# Interface changes in a nanobody designed against a Cohaesibacter acetyltransferase

The target is ribosomal-protein-alanine N-acetyltransferase from Cohaesibacter.

Target sequence: MIFPHKTTSLVTNATFEDISVLTAIHRRSFERGWSASEFQSLLGDKLVNCLVLRRSGFRIKDQIIGFVLTRSVLDESEVLTIAMDPDFRKTGGGRHLMTDLMRKLYGDRVAKLFLEVDVSNKPALSLYQNLGFEKVGERKGYYHSDTGNPSLALIMQVELTATPRQHGNQAGGKEA

Starting nanobody, numbered sequentially along the chain: EVQLVESGGGLVQAGGSLRLSCVASGIDISDSILAWYRQPPGNERDWVATIIFERTNYADSVKGRFTVSRDNAKNTLYLQMNSLEPEDTATYYCWDVDNDIWGQGTLVTVSS

Modelled complex:
């Protein structure tokens, strides 16, 4: 009988001790990765939230395999970046990060969440559509030397509540 | 230990209606993100609908004909299917998106 090889995943808030791992994952995921100082600045920003996906299991102790950063202003949030460790893609980690993010934002009474996604990233597009994201715009990128073709990013949005925020924010904005 | 059990499938004539159930154990569906998928014979699973918080979202092919609801007291997710067409023939699965757990599926056959 083979030992069970169960792994568990947990989403938690990032801490400053996580910055070196966040930097490494981001650098492996994007041509221009963000620096440790950029992550330190972002994690210190009161409007910014960072969630990390931690994996544990047989011979695996609390490994961060992905993260998402958002900035929230009033009742809207935007994904600043989302990255999975390339070795852990196609494991459902992006789904896990997004569902926990959306649950947190819903609990915080955030009404809308925005993100950008490259049109060529079919798995991400499918995931976001299945989570209720809809296209609200486009952003054209510059040529990359490899192909010569312009890149296209979709701007997508999801509404997290059926009713817009009516508490505080609306009243406060009018009175200021 | 999370389990989802679909039921309610069967044979129905085109234009008919059917209600599928997905009974959950090991989770509280009132706090869950849940979806319906279907797998037509010989094809891949296609997304049908997602229920998330206060919202439901539907694939274009089923909008206006299918309705998702949940009964928190019975820990059960429902798919009400109206105006069924032969193209709706598939095995229907419910999916716990949070835990990545699928039910065993229930077969729906729509005859012309």
């Amino acid at each position: 009988m083979i030992f069970p090889h169960k792994t568990t995943s947990l989403v938690t808030n990032a801490t400053f001790e996580d910055i070196s791992v966040l930097t490494a994952i981001h650098r492996r995921s994007f041509e221009r990765g963000w620096s440790a100082s950029e992550f330190q600045s972002l994690l210190g920003d009161k409007l910014v939230n960072c969630l990390v996906l931690r994996r544990s299991g047989f011979r695996i102790k609390d490994q961060i395999i992905g993260f998402v950063l958002t900035r929230s202003v009033l009742d809207e949030s935007e994904v600043l970046t989302i990255a999975m460790d390339p070795d852990f893609r196609k494991t459902g980690g992006g789904r896990h990060l997004m569902t926990d993010l959306m649950r947190k934002l819903y609990g915080d009474r955030v009404a809308k969440l925005f993100l950008e996604v490259d049109v060529s990233n079919k798995p991400a597009l499918s995931l976001y559509q299945n989570l209720g994201f809809e296209k609200v715009g486009e952003r054209k990128g510059y040529y990359h030397s490899d192909t010569g073709n312009p890149s296209l990013a979709l701007i997508m949005q999801v509404e997290l509540t059926a009713t817009p925020r009516q508490h505080g924010n609306q009243a406060g904005g009018k009175e200021a | 230990e999370v389990q989802l059990v679909e039921s309610g499938g069967g044979l129905v004539q085109a234009g008919g209606s059917l209600r599928l159930s997905c009974v959950a154990s090991g989770i509280d569906i009132s706090d869950s993100i849940l979806a319906w998928y279907r797998q037509p014979p010989g094809n891949e699973r296609d997304w049908v609908a997602t229920i998330i918080f206060e919202r439901t979202n539907y694939a274009d092919s089923v909008k206006g004909r299918f309705t998702v609801s949940r009964d928190n007291a019975k820990n059960t997710l429902y798919l009400q299917m109206n105006s069924l067409e032969p193209e709706d023939t598939a095995t229907y699965y419910c999916w716990d998106v949070d835990n990545d757990i699928w039910g065993q599926g229930t077969l729906v056959t729509v005859s012309s």

All structures and effects on binding are computed from a model's assessment of the interface, and none is measured.

## 1. R55→L + N57→K + V97→I

With R55→L + N57→K + V97→I, computed binding goes up. In CDR2, L55 gives up arginine's salt bridge to target E159 but lies along target E159, L160 and T161. Binder K57 forms a salt bridge with target E134 and a hydrogen bond to the G132 backbone. In CDR3, I97 keeps its backbone hydrogen bond to target R95 and shifts its packing to L131. Nonpolar contact and the new charge pair may both contribute. This variant becomes the baseline.

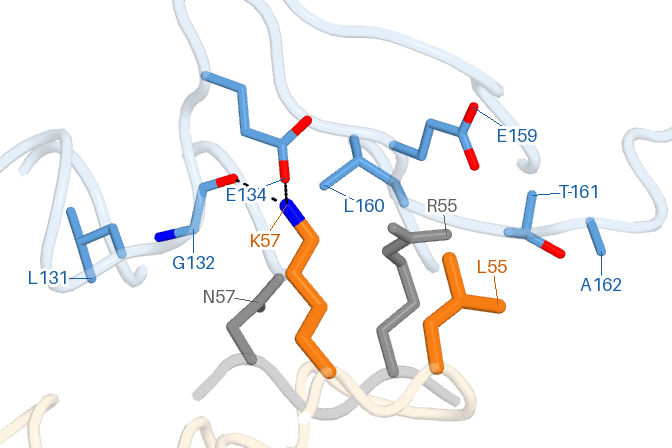
R55→L and N57→K near target G132, E134 and E159 to T161, with old side chains gray, new ones orange and target residues blue. Only one of the repeated predictions is pictured each time, with dashes for its possible hydrogen bonds; only those that persist from model to model count as bonds in the text.

## 2. F53→Y + L55→G

F53→Y + L55→G is predicted to destabilize the complex strongly. In CDR2, F53 rests against target M102, R103, Y106 and L160. Tyrosine adds a hydrogen bond to the R103 backbone but packs only against M102 and Y106, while binder G55 merely grazes target L160. Both changes loosen contact around L160, a plausible source of the loss.

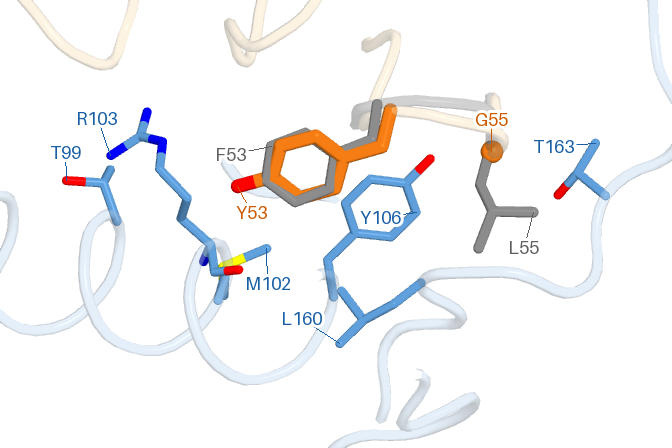
F53→Y and L55→G near target M102, R103, Y106 and L160, with the old binder superposed on the new pose.

## 3. W95→N + D100→Y

Computed binding goes down with the CDR3 changes W95→N + D100→Y. Binder W95 lies against target N130, whereas asparagine finds no lasting partner. Binder Y100 still touches target R95 but cannot reproduce aspartate's salt bridge. Either loss could explain the decline.

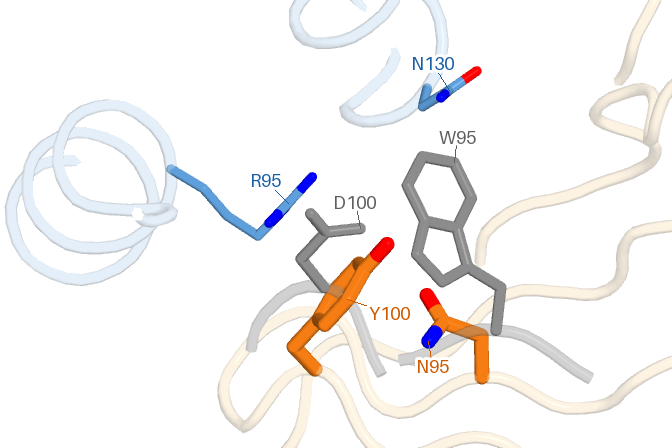
W95→N and D100→Y beside target R95 and N130.

## 4. S32→Q + F53→E

S32→Q + F53→E sends computed binding sharply down. The variant cannot be placed reliably on the target, so its contacts are unknown. In the baseline, S32 of CDR1 only brushes target R103, while binder F53 occupies a largely nonpolar site. Burying a carboxylate there is probably costly, although the two changes are not separated.

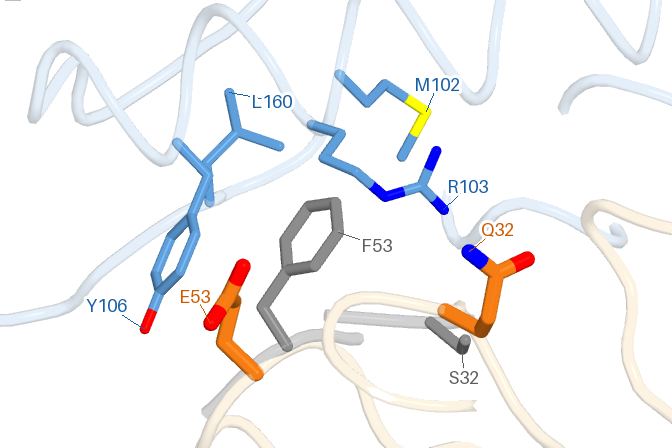
S32→Q and F53→E superposed on the earlier pose, near target M102, R103, Y106 and L160.

## 5. E54→Q + W95→T + D98→T

A large destabilization is predicted for E54→Q + W95→T + D98→T. In CDR2, E54 hydrogen-bonds to target Y106, T161 and the A162 backbone, whereas glutamine makes only glancing contact. Binder T95 loses the packing against target N130. Binder T98 keeps a hydrogen bond to target T99 and touches H96, but lacks the salt bridge to R103. With these losses arriving together, none can be singled out.

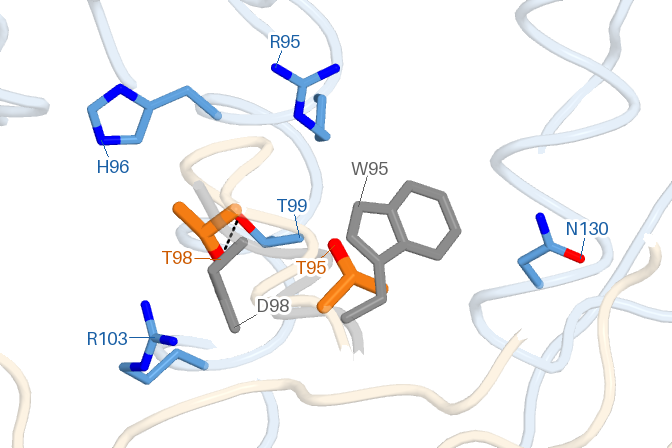
W95→T and D98→T with target R95, H96, T99, R103 and N130.

## 6. E54→N + W95→T

Computed binding goes far down with E54→N + W95→T. The shorter, neutral N54 loses glutamate's hydrogen bonds, and binder T95 again has no stable contact. The nanobody also shifts on the target, and its K57 no longer pairs with target E134. Since binder D98 is retained, the changes at 54 and 95 suffice for a large predicted loss.

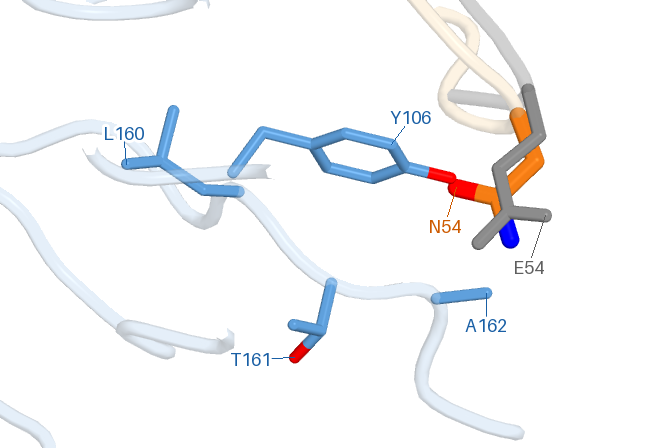
E54→N near target Y106, T161 and A162, with the old binder superposed on the new pose.

## 7. F53→G + L55→N

F53→G + L55→N is expected to destabilize the complex severely. No reliable binding arrangement emerges. Glycine removes the ring that spans target M102, R103, Y106 and L160, and asparagine puts a polar amide where leucine meets target E159 to T161. As in variant 2, the result suggests that the interface depends on nonpolar packing by CDR2.

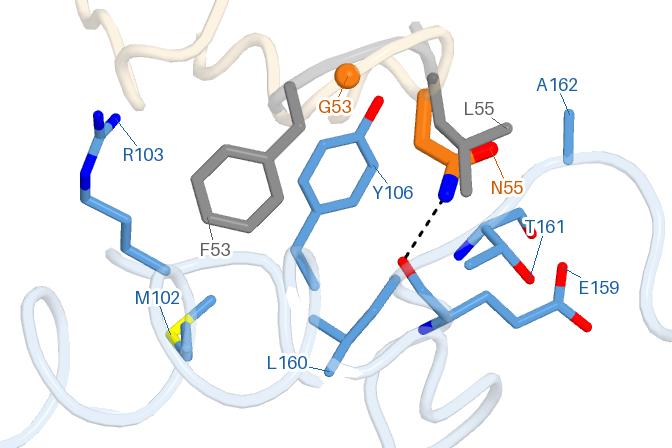
F53→G and L55→N with target M102, R103, Y106 and E159 to A162.

## 8. I33→Q + D98→F

Under I33→Q + D98→F, computed binding goes down steeply. In CDR1, Q33 gains a hydrogen bond to the target T99 backbone but loses isoleucine's contact with M102. Binder F98 spreads over target H96, T99 and D100, giving up the R103 salt bridge and the T99 hydrogen bond. A polar group near methionine, or a bulky ring on this polar stretch of helix, may be a poor match.

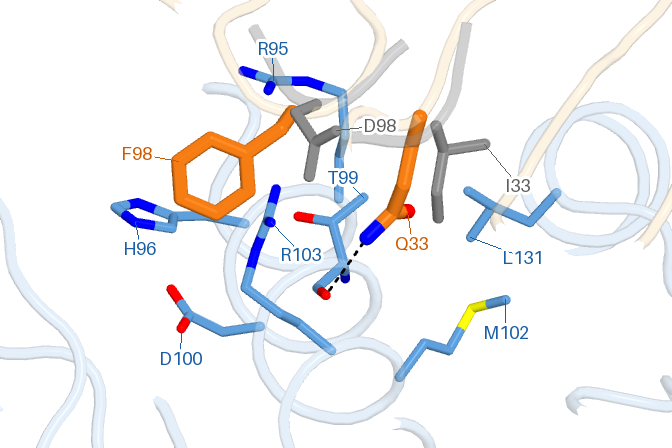
I33→Q and D98→F near target H96, T99, D100, M102 and R103.

## 9. D31→Y + I52→V

D31→Y + I52→V is predicted to stabilize the complex. In CDR1, position 31 exchanges a salt bridge with target R103 for packing against Y106. Position 52 in CDR2 touches the target only lightly with either side chain. Aromatic contact may be worth more here than the charge pair, though the valine could also contribute. Both changes enter the baseline.

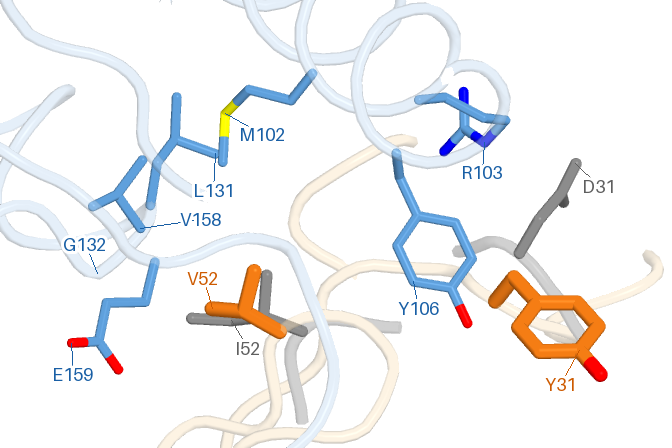
D31→Y and I52→V with target M102, R103, Y106 and L131.

## 10. Y31→Q + W95→S + D98→N

Y31→Q + W95→S + D98→N brings computed binding down. Binder Q31 makes a backbone hydrogen bond to target R103 but leaves Y106, and binder S95 loses hold of target N130. Binder N98 hydrogen-bonds to target T99 instead of pairing with R103, while binder F53 slips away from target L160. The new polar contacts apparently fail to make up for what is lost, including the aromatic packing.

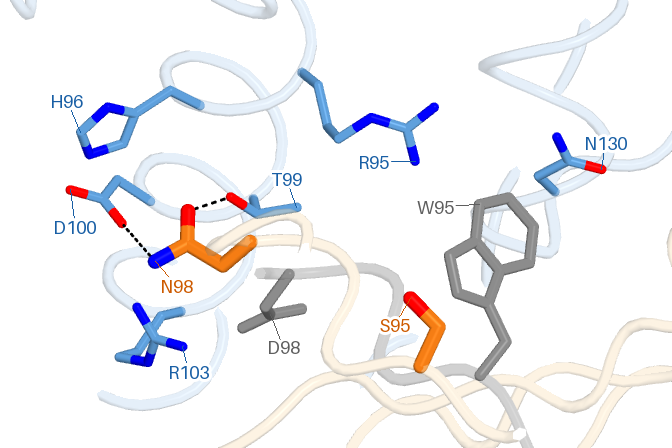
W95→S and D98→N near target R95, T99, R103 and N130.

## 11. T56→I + D98→T

Computed binding goes up with T56→I + D98→T. Position 56 in CDR2 has no persistent target contact before or after. Binder T98 gives up the salt bridge to target R103, stays against T99 and makes a backbone hydrogen bond to R95. Elsewhere, binder I33 and V52 gain packing against target T99 and V158, respectively.

A closer overall fit may explain the gain, but the contacts reveal no role for I56. The R103 salt bridge appears dispensable, which points to positions 54 and 95 as the likelier problem in variant 5. This variant is the new baseline.

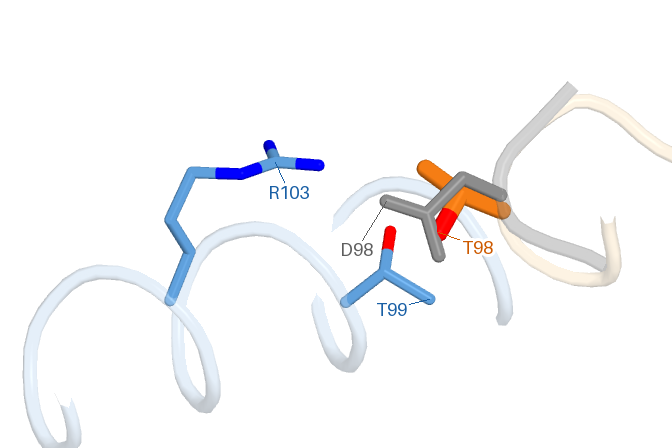
D98→T beside target T99 and R103.

## 12. S30→I + W95→L + T98→W

S30→I + W95→L + T98→W is predicted to destabilize the complex greatly. In CDR1, I30 loses a faint contact with target Y106, and in CDR3, L95 fails to replace tryptophan against target N130. Binder W98 covers target H96, T99, D100 and R103 and adds hydrogen bonds, yet binder V52 parts from target V158 and binder K57 loses its bond to target G132. The large ring may gain local contact at the expense of fit elsewhere.

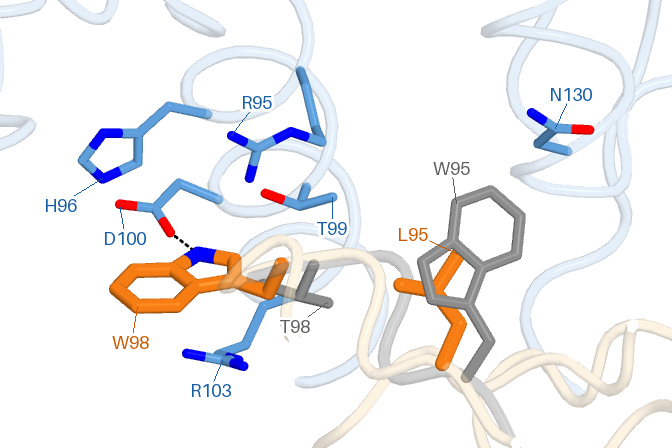
W95→L and T98→W with target H96, T99, D100, R103 and N130.

## 13. E54→Q + I56→W + N99→L

With E54→Q + I56→W + N99→L, computed binding goes sharply down. Binder Q54 loses the hydrogen bonds to target T161 and A162 and only skims Y106. Binder W56 just reaches target E175, while L99 in CDR3 loses a marginal contact with target R95. Position 54 shows the clearest structural loss, consistent with variants 5 and 6, although it is not isolated.

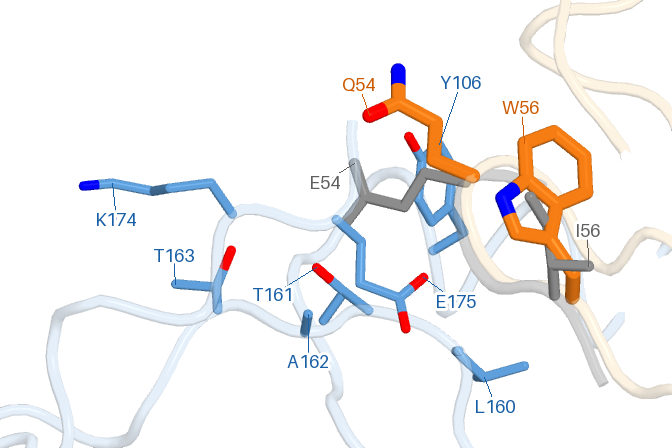
E54→Q and I56→W near target Y106, T161, A162 and E175.

## 14. L55→V + D100→R

The model predicts that L55→V + D100→R strongly destabilizes the complex. Binder V55 touches target A162 in place of L160. Binder R100 abandons target R95 for a hydrogen bond to the T91 backbone, and binder W95 loses contact with target N130. Repulsion from target R95 is a plausible cause, possibly compounded by valine's shorter reach.

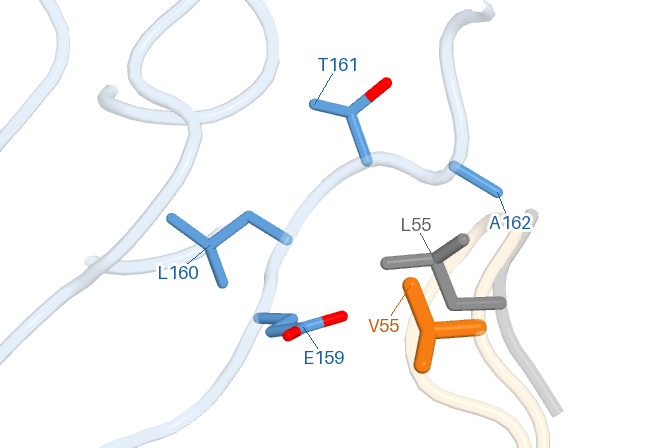
L55→V beside target E159, L160, T161 and A162.

## 15. Y31→L + F53→R

Computed binding goes far down for Y31→L + F53→R. The modelled placement is too uncertain to assign contacts. The changes remove both binder rings that lie against target Y106, and arginine would bring a positive charge close to target R103. Either effect could disrupt the site.

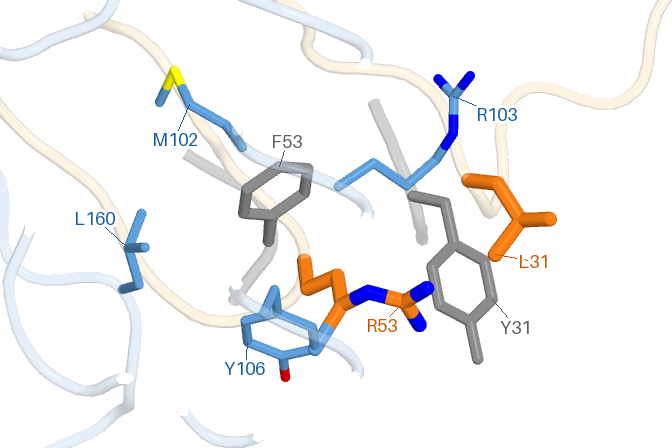
Y31→L and F53→R with target M102, R103, Y106 and L160.

## Final design and target preferences

The best design is variant 11, with predicted binding far better than the start and a confidently modelled interface. It carries D31→Y + I52→V + R55→L + T56→I + N57→K + V97→I + D98→T.

Final sequence: EVQLVESGGGLVQAGGSLRLSCVASGIDISYSILAWYRQPPGNERDWVATIVFELIKYADSVKGRFTVSRDNAKNTLYLQMNSLEPEDTATYYCWDITNDIWGQGTLVTVSS

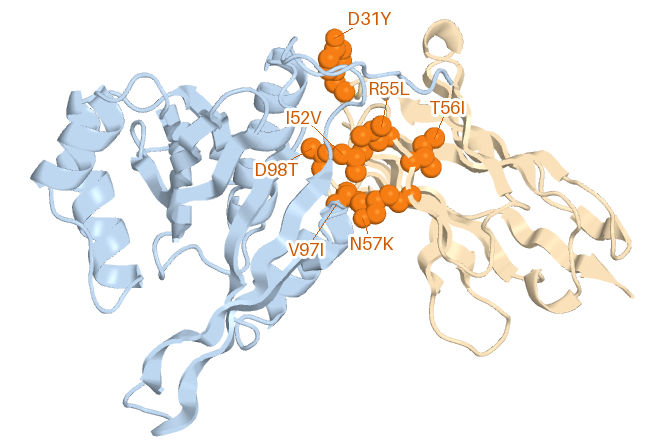
The final complex, with the target pale blue, the binder pale orange and side chains that differ from the start as orange spheres.

Because every variant combines changes, preferences at single positions are inferences. In CDR2, the predictions favor phenylalanine at 53 among target M102, R103, Y106 and L160, and glutamate at 54 for hydrogen bonds to target T161 and A162. They also favor leucine at 55 along target E159 to T161, and lysine at 57 opposite target E134.

In CDR1, they favor an aromatic residue at 31 against target Y106 and a nonpolar one at 33 near target M102. In CDR3, they favor tryptophan at 95 on target N130, isoleucine at 97 by target L131, a compact residue such as threonine at 98, and aspartate at 100 paired with target R95.

The predictions argue against polar, charged or absent side chains at binder position 53, amides at 54, smaller or more polar residues at 55 and 95, bulky rings at 98, and loss or reversal of the negative charge at 100.